The target, a bacterial cobalamin-binding protein: MNTRKIRCVLGMLASDKHSKGIRTLARIFRDHGLEVVYLGEHNTARQLASVAVSEDADFVGVSFSTGDYVRRVQELIDALRDVGGGEIAVVAGGLIHPEDVPTLEAMGVAGVFGPGSDKPQILEFIDRTFAPAPASEPNA

The starting design, a 67-residue minibinder with three helices: SYLDIFREIFARLRRARSEEELEETAALFRRVLAEAARTEPETDVDWWEHQFELSLEYMRYLLRKRQ

The predicted pose of the binder on its target:
Amino acid sequence: MNTRKIRCVLGMLASDKHSKGIRTLARIFRDHGLEVVYLGEHNTARQLASVAVSEDADFVGVSFSTGDYVRRVQELIDALRDVGGGEIAVVAGGLIHPEDVPTLEAMGVAGVFGPGSDKPQILEFIDRTFAPAPASEPNA
Amino acid sequence: SYLDIFREIFARLRRARSEEELEETAALFRRVLAEAARTEPETDVDWWEHQFELSLEYMRYLLRKRQ
Repeated sequence: MNTRKIRCVLGMLASDKHSKGIRTLARIFRDHGLEVVYLGEHNTARQLASVAVSEDADFVGVSFSTGDYVRRVQELIDALRDVGGGEIAVVAGGLIHPEDVPTLEAMGVAGVFGPGSDKPQILEFIDRTFAPAPASEPNA
Repeated sequence: SYLDIFREIFARLRRARSEEELEETAALFRRVLAEAARTEPETDVDWWEHQFELSLEYMRYLLRKRQ
């Protein structure tokens, strides 16, 4: 049985107005059993993407405190493709307005968690989306 | 319980119709959060603080957009 942990990179691409929030998320994810590579604030899309590839992350979680997140998410998706990480998922959170969720999903964002997001719901989404398939024995 | 109090504060935040009401709700939240941090260690005050700050910023956006 292989019980590989889900691995993620967490960081912010924009203003660091509430870095305590993304630090709290890192703790929550670690307590839930994820491996978390925490990059904090002031990252470029290329920096997050490069670390995600080198760490073999299942997803990059990005938190926003400013309103230009649609453009920033597109830059991250493009950076991931550029560095060979096009299969690595993006999960976006923070100050995401509900009316922008369909746009982010259409861009390929795997999950969007805006203001007032429910902690159990986020964790259930993470498990459902990134948990390895049940350790199935190879079938004959 | 602090959970019920937080939920009511978030409901009050969503009903706010002015920046003054937002700031009054924020002041209330901060007082209750400080009490929870001191008296109920199992309450995830960091998570509640983060979610409140996000919700407050979104409500500020909604109020400004209506102008």

The site on the target includes a helical stretch from Lys20 to Asp31, a segment from Gly94 to Glu99, and a loop from Gly114 to Asp118 that leads into another helix. It offers a mixture of nonpolar side chains, charges and exposed backbone. All structures and binding effects described here come from computation rather than experiment. Each design is made from, and compared with, the best one so far, called the template. The first template is the starting design, which cannot be placed on the target with confidence.

The substitution p.Glu57Ile is predicted to strengthen binding greatly. The binder now adopts a defined position, with Ile57, in helix 3, resting against target Leu95. A branched hydrocarbon probably suits this neighbour better than a carboxylate, which is costly to pull out of water. This design becomes the template.

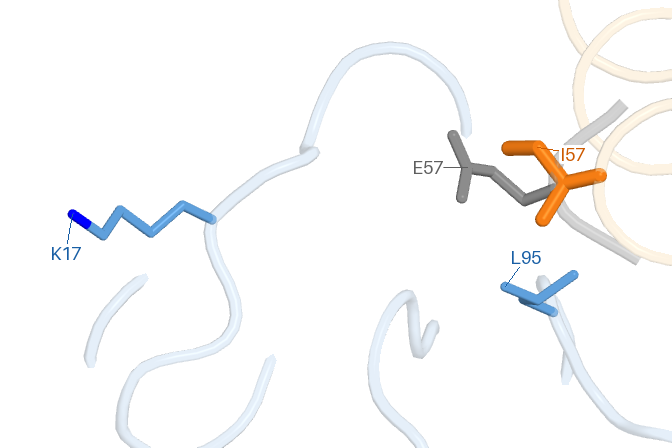
The site of p.Glu57Ile, with the old side chain in gray, the new one in orange, and target Lys17 and Leu95 in blue. Dashes in these pictures mark polar contacts in a single prediction; the text counts only contacts that most of the models share.

With p.Arg30Tyr, in helix 2, the design scores far below the template. Neither side chain keeps up a contact with the target, although binder Trp47 loses its packing against target Lys119. The effect may be indirect, through the binder's own fold, but the contacts do not account for its size. Arg30 stays.

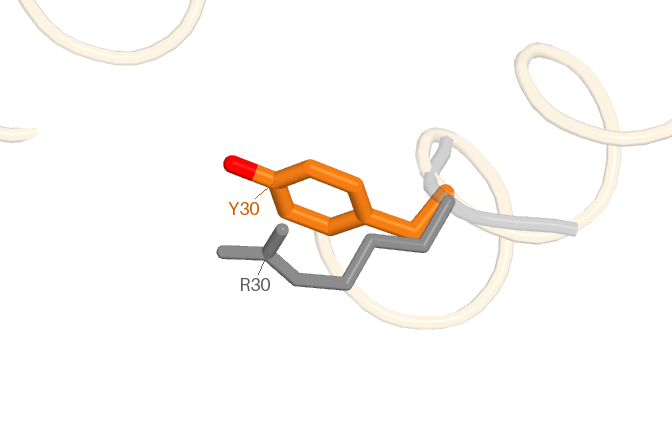
Close-up of p.Arg30Tyr, with no target residue near enough to draw.

In helix 3, p.His50Asn is predicted to weaken binding. His50 lies against target Gly21, which the smaller asparagine only grazes. Glycine has no side chain and leaves a shallow hollow on a helix, so the broad histidine ring plausibly covers it better. The template keeps His50.

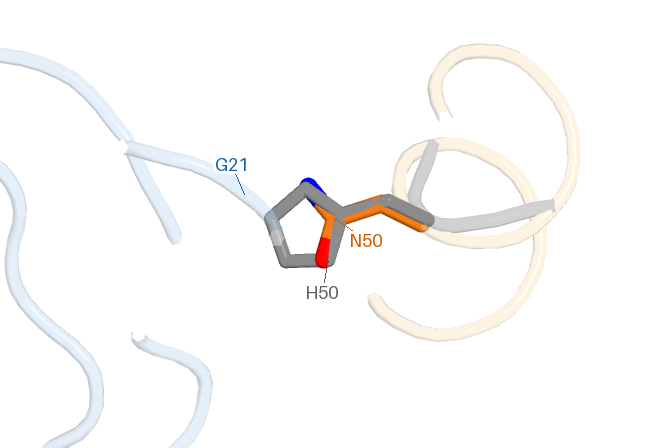
The p.His50Asn substitution beside target Gly21.

The modelled interface improves markedly with p.Ala26Arg/p.Arg38Glu/p.Glu42Pro. None of these positions engages the target steadily, before or after. Nearby, however, binder Thr43 gains packing against target Arg27, while binder Asp44 gives up its salt bridge to that arginine. Proline at the start of helix 3 might adjust the local backbone, and the two substitutions in helix 2 might affect the fold, but their contributions cannot be separated. All three join Ile57 in the new template.

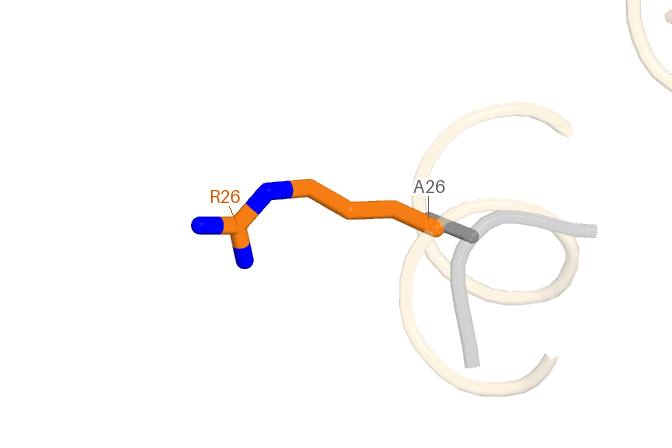
Close-up of p.Ala26Arg, too far from the target for any of its residues to appear.

The combination p.Leu3Lys/p.Gln51His/p.Leu54Pro is predicted to be highly deleterious. The binder no longer has a reliable placement. In the template, Leu3 touches target Pro120, Gln51 hydrogen-bonds to the backbone of target Gly116 and Ser117, and Leu54 nestles among target Gly94, Leu95 and Pro115. Proline in mid-helix is a natural suspect because it interrupts backbone hydrogen bonding, though this design does not isolate it. None of the three is kept.

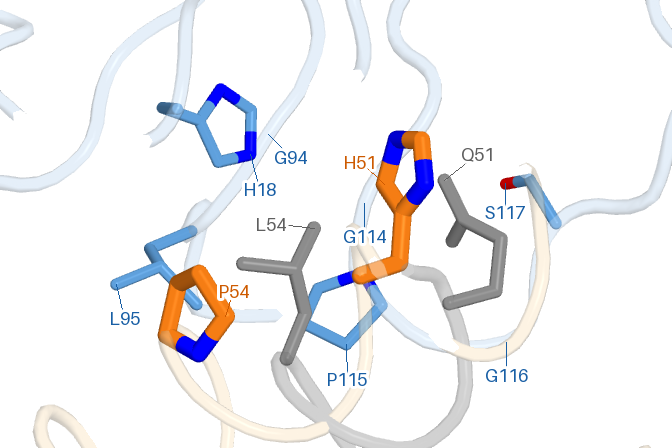
The p.Gln51His/p.Leu54Pro pair with target residues including Gly94, Leu95 and Gly114 to Ser117.

In helix 1, p.Phe10Asn is predicted to be neutral. Phe10 leans on target Gly116, whereas asparagine hardly reaches it. That contact therefore seems to contribute little, even though it involves a large aromatic ring. With no gain, the template is unchanged.

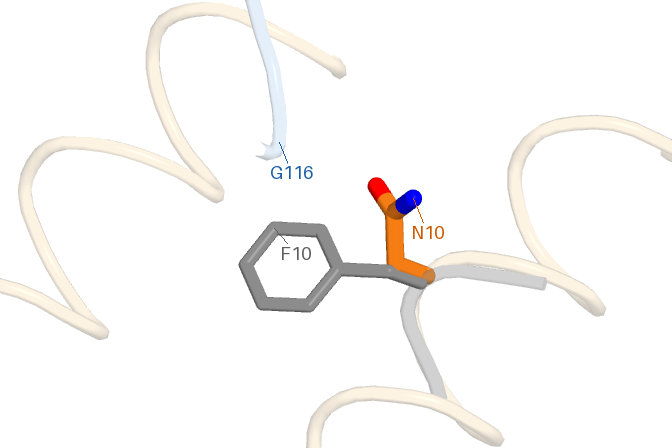
The p.Phe10Asn substitution near target Gly116.

A design carrying p.Leu3Pro scores about level with the template. The contact between Leu3 and target Pro120 disappears, which suggests that it is dispensable. Proline is also often tolerated in the first turn of a helix, where its missing amide hydrogen is not needed. The substitution is not carried forward.

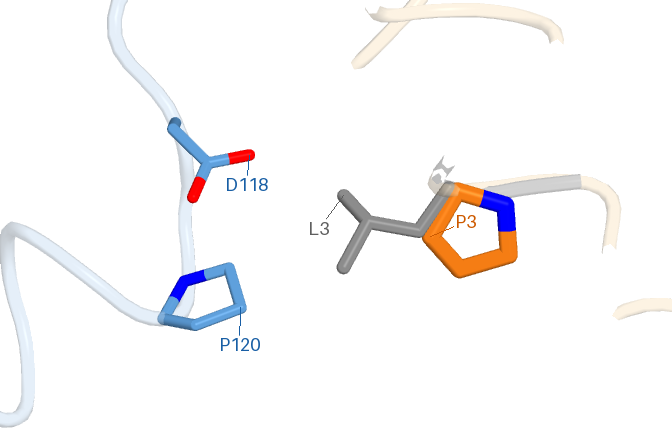
Close-up of p.Leu3Pro with target Asp118 and Pro120.

With p.Asp46His/p.Gln51Asp/p.Tyr61Thr, the modelled interface deteriorates severely. No convincing bound arrangement remains. The substitutions disturb three points along helix 3: Asp46 against target Lys20 and Thr24, Gln51 against target Gly116 and Ser117, and Tyr61 against target His97. Aspartate is shorter than glutamine and lacks its hydrogen-bond donor, which could matter, but so could either accompanying change. The template stands.

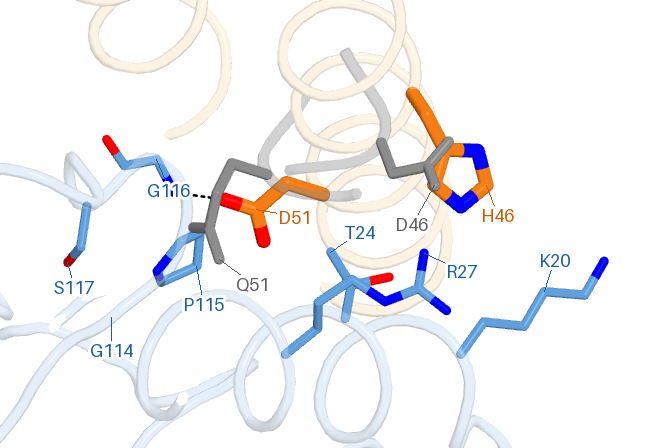
The p.Asp46His/p.Gln51Asp pair with target Lys20, Thr24, Arg27 and Gly114 to Ser117.

The design p.Phe10Leu/p.Ile57Phe/p.Tyr58Phe scores far below the template and is set aside. Each new side chain retains its target packing partners: Gly116 for Leu10, Leu95 for Phe57, and His97 and Pro98 for Phe58. Removing the Tyr58 hydroxyl costs a hydrogen bond to target Glu99, and binder Asp46 leaves target Thr24. These small losses do not readily explain so large a drop. The bulkier Phe57 might shift the helix, but that is conjecture.

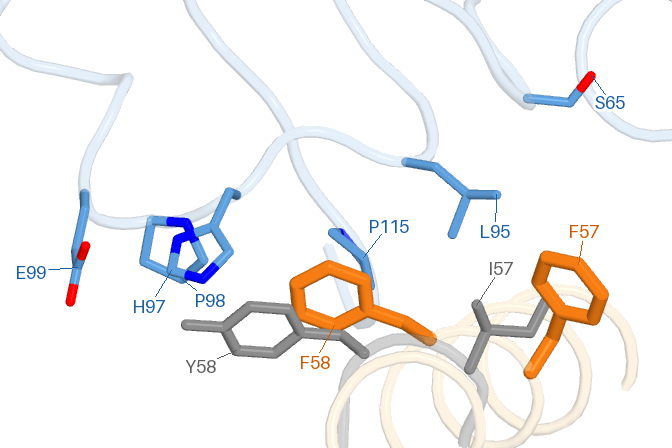
The p.Ile57Phe/p.Tyr58Phe pair among target residues including Leu95, His97, Pro98 and Glu99.

On its own, p.Gln51Glu is predicted to be harmful. Glutamate still fits against target Gly116 and Ser117 but no longer hydrogen-bonds to their backbone, and a new contact between binder Tyr58 and target Pro115 does not compensate. The two side chains are nearly identical in shape, so chemistry is the likely cause: a carboxylate cannot donate to a backbone carbonyl and is unfavorable when partly buried. Gln51 is retained.

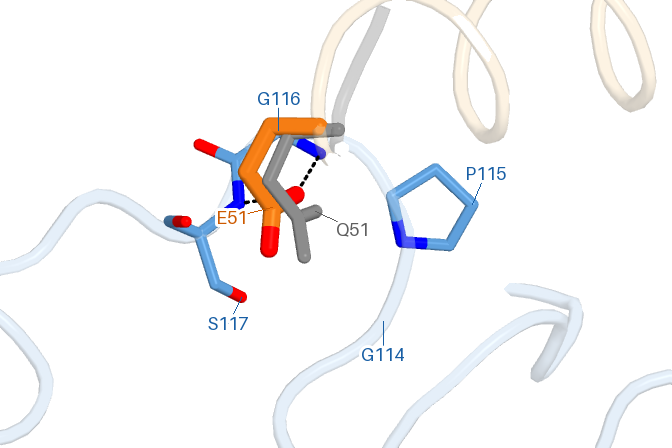
The p.Gln51Glu substitution against the target loop from Gly114 to Ser117.

Introducing p.Arg7His/p.Gln51Leu/p.Leu54Phe is predicted to weaken binding sharply. The binder cannot be positioned with any certainty. The design replaces an arginine that forms a salt bridge with target Asp118, removes the hydrogen-bonding amide at position 51, and puts a large ring where Leu54 meets target Gly94, Leu95 and Pro115. Crowding and lost polar contacts may both contribute. The set is discarded.

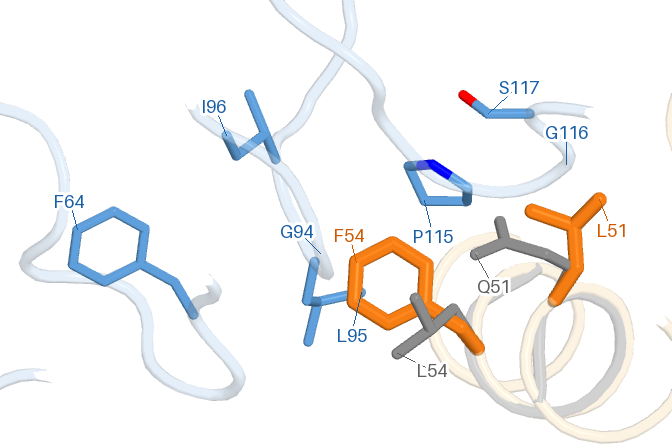
The p.Gln51Leu/p.Leu54Phe pair, overlaid on the template's pose, with target residues including Gly94, Leu95 and Pro115 to Ser117.

The set p.Leu3Ala/p.Leu54Val/p.Tyr58Leu scores below the template and is not adopted. Ala3 loses target Pro120. Val54 keeps target Pro115 but falls short of Gly94 and Leu95. Leu58 holds on to target His97 and Pro98 and adds Pro115, without the hydrogen bond to Glu99. Since losing the Pro120 contact is tolerated in p.Leu3Pro, the changes in helix 3 are the likelier cause.

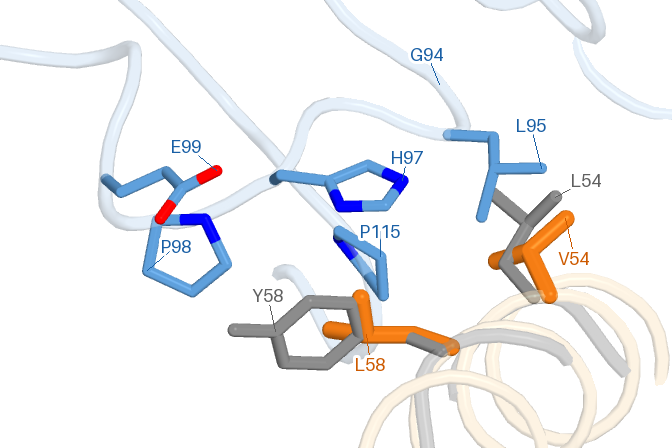
The p.Leu54Val/p.Tyr58Leu pair with target Gly94, Leu95, His97 to Glu99 and Pro115.

Together, p.Asp46Trp/p.Leu54Tyr/p.Tyr58Ile are predicted to be very harmful. Tyr54 keeps the partners of leucine, Trp46 adds target Gly21, and Ile58 adds target Leu95 and Pro115. Target Glu99 loses its hydrogen bond from position 58 but pairs with binder Lys65. Meanwhile, binder Trp47 and His50 lose their packing against target Thr24 and Gly21, respectively. The larger rings may prop helix 3 out of position, so that new contacts come at the expense of fit. The template is unchanged.

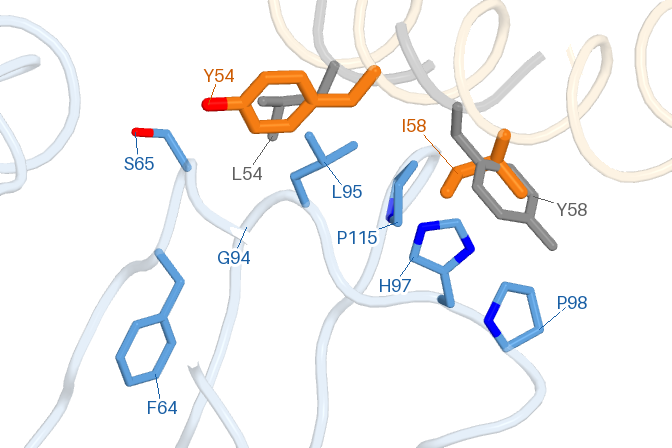
The p.Leu54Tyr/p.Tyr58Ile pair with target residues including Gly94, Leu95, His97, Pro98 and Pro115.

The modelled interface deteriorates with p.Leu3Glu/p.Thr43Asp/p.Ile57Glu. Asp43 gains a salt bridge to target Arg27 but also approaches the negative target Asp31. Glu3, still touching target Pro120, similarly sits near target Asp118. Glu57 remains against target Leu95, returning a charge to that nonpolar contact. Repulsion and the cost of shedding water probably outweigh the new salt bridge, and none of these substitutions is kept.

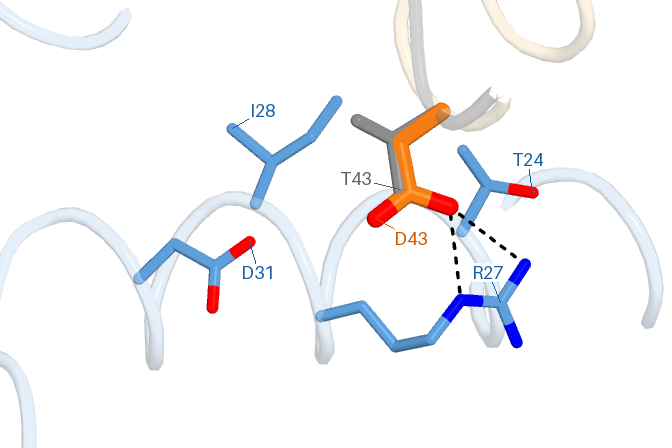
Close-up of p.Thr43Asp with target Thr24, Arg27, Ile28 and Asp31.

The combination p.Phe10Asn/p.Glu49Arg/p.Tyr58Leu is predicted to be harmless, without displacing the template. Asn10 only brushes target Gly116, and Arg49 forfeits the salt bridge to target Lys20. Leu58 again trades the hydrogen bond to target Glu99 for contact with Pro115, while binder Trp47 gains target Asp118. Unless gains are masking losses, neither polar interaction is essential. The tolerance of Leu58 also points toward Val54 as the liability in p.Leu3Ala/p.Leu54Val/p.Tyr58Leu.

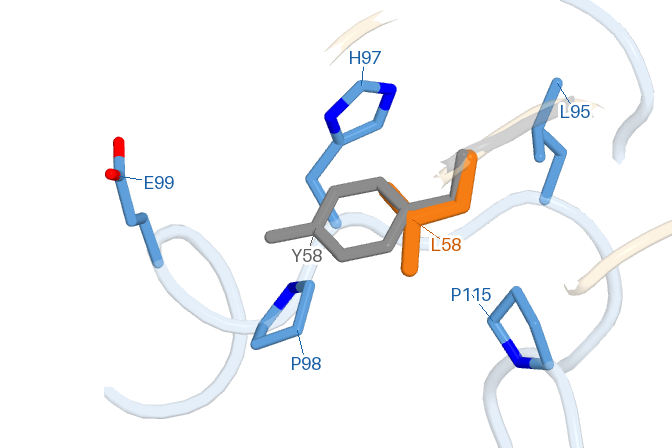
Close-up of p.Tyr58Leu with target Leu95, His97 to Glu99 and Pro115.

For p.Gln51Met, predicted binding is essentially unchanged. Methionine gives up the backbone hydrogen bonds but covers target Pro115 as well as Gly116 and Ser117; binder Asp46 loses target Thr24. Extra packing by a flexible, uncharged side chain may stand in for those bonds. This suggests that the penalty for glutamate here owes something to its charge. The template keeps glutamine.

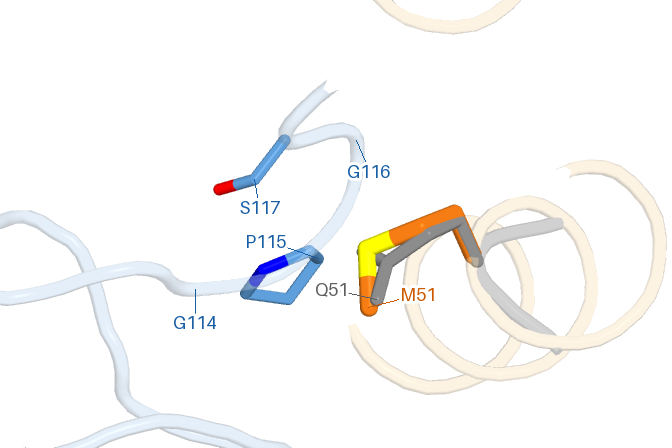
The p.Gln51Met substitution alongside target Gly114 to Ser117.

The single substitution p.Leu54Lys is predicted to be strongly deleterious. With leucine gone from its place among target Gly94, Leu95 and Pro115, the binder has no dependable docking position. Lysine would probably have to bury its charge in a largely nonpolar recess. Because nothing else changes, this design directly shows the sensitivity of position 54, and leucine stays.

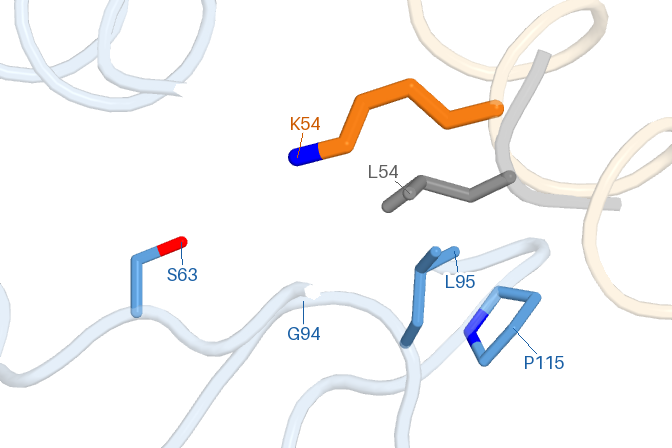
Close-up of p.Leu54Lys with target Ser63, Gly94, Leu95 and Pro115.

A design with p.Asp44Met/p.Glu49His/p.Tyr58Asp scores far below the template and is dropped. Its placement on the target is uncertain. It removes the acids from two salt bridges, Asp44 with target Lys119 and Glu49 with target Lys20, and replaces the ring against target His97 and Pro98 with a short carboxylate. Asp58 might be repelled by target Glu99, but its effect cannot be separated from the others.

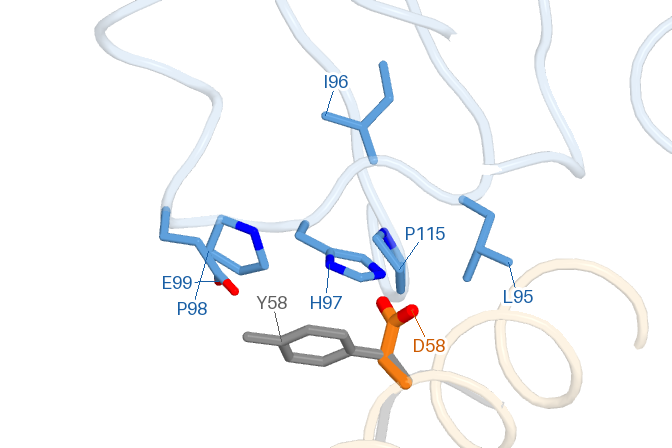
The p.Tyr58Asp substitution, overlaid on the template's pose, with target Leu95 to Glu99 and Pro115.

Taken alone, p.Glu49Arg is predicted to be neutral. Arginine makes no lasting target contact in place of the salt bridge to target Lys20, and binder Asp46 again loses target Thr24. Both interactions appear expendable, perhaps because water can readily satisfy the polar groups involved. Glu49 remains.

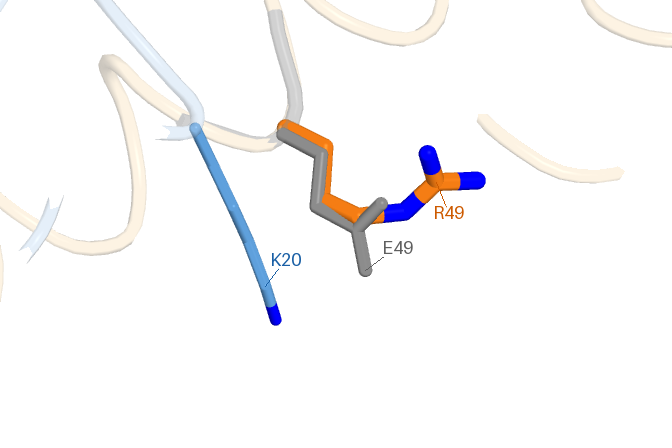
The p.Glu49Arg substitution near target Lys20.

The best design overall carries p.Ala26Arg/p.Arg38Glu/p.Glu42Pro/p.Glu57Ile. It scores far above the starting design and has a confidently predicted interface.

Its sequence: SYLDIFREIFARLRRARSEEELEETRALFRRVLAEAAETEPPTDVDWWEHQFELSLIYMRYLLRKRQ

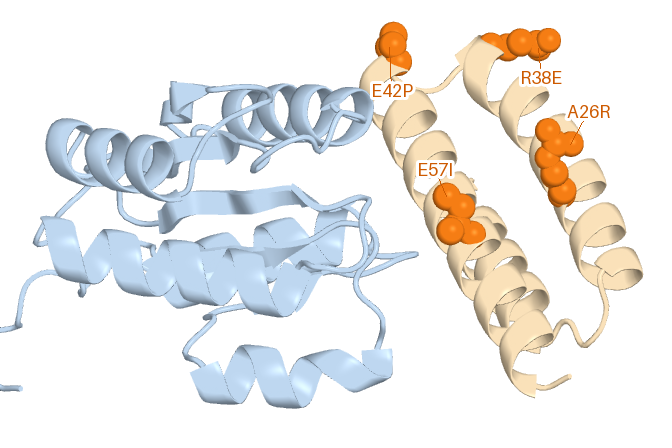
The whole final complex, with the target in pale blue, the binder in pale orange and side chains that differ from the start as orange spheres.

The predictions favor a binder that lays helix 3 across the site, with medium-sized aliphatic side chains facing target Leu95: leucine at position 54, which also meets target Gly94 and Pro115, and isoleucine at 57. They prefer histidine to asparagine at position 50, over target Gly21, and an uncharged, flexible glutamine or methionine at 51, against target Gly116 and Ser117. Position 58 appears to suit a side chain that can cover target His97 and Pro98, either tyrosine or leucine. Arg26, Glu38 and Pro42 are predicted to be beneficial as a group, despite having no steady hold on the target themselves.

Other binder residues contribute modelled contacts without having been tested individually. Trp47 packs among target Thr24, Leu25, Ile28 and Ile122 and hydrogen-bonds to the backbone of target Ser117. Ser55 bonds to the backbone of target Gly116, Tyr61 rests on target His97, and Arg7 and Asp44 pair with target Asp118 and Lys119, respectively. Binder positions 3, 10 and 49 each tolerate a substitution that weakens or removes their contact.

The clearest things to avoid, according to the predictions, are charges in the closely packed part of the interface: glutamate at 51 or 57 and lysine at 54. Designs with proline, valine or an aromatic ring at 54, phenylalanine at 57, or new acids beside target acids also fare poorly, although that evidence comes only from combined substitutions.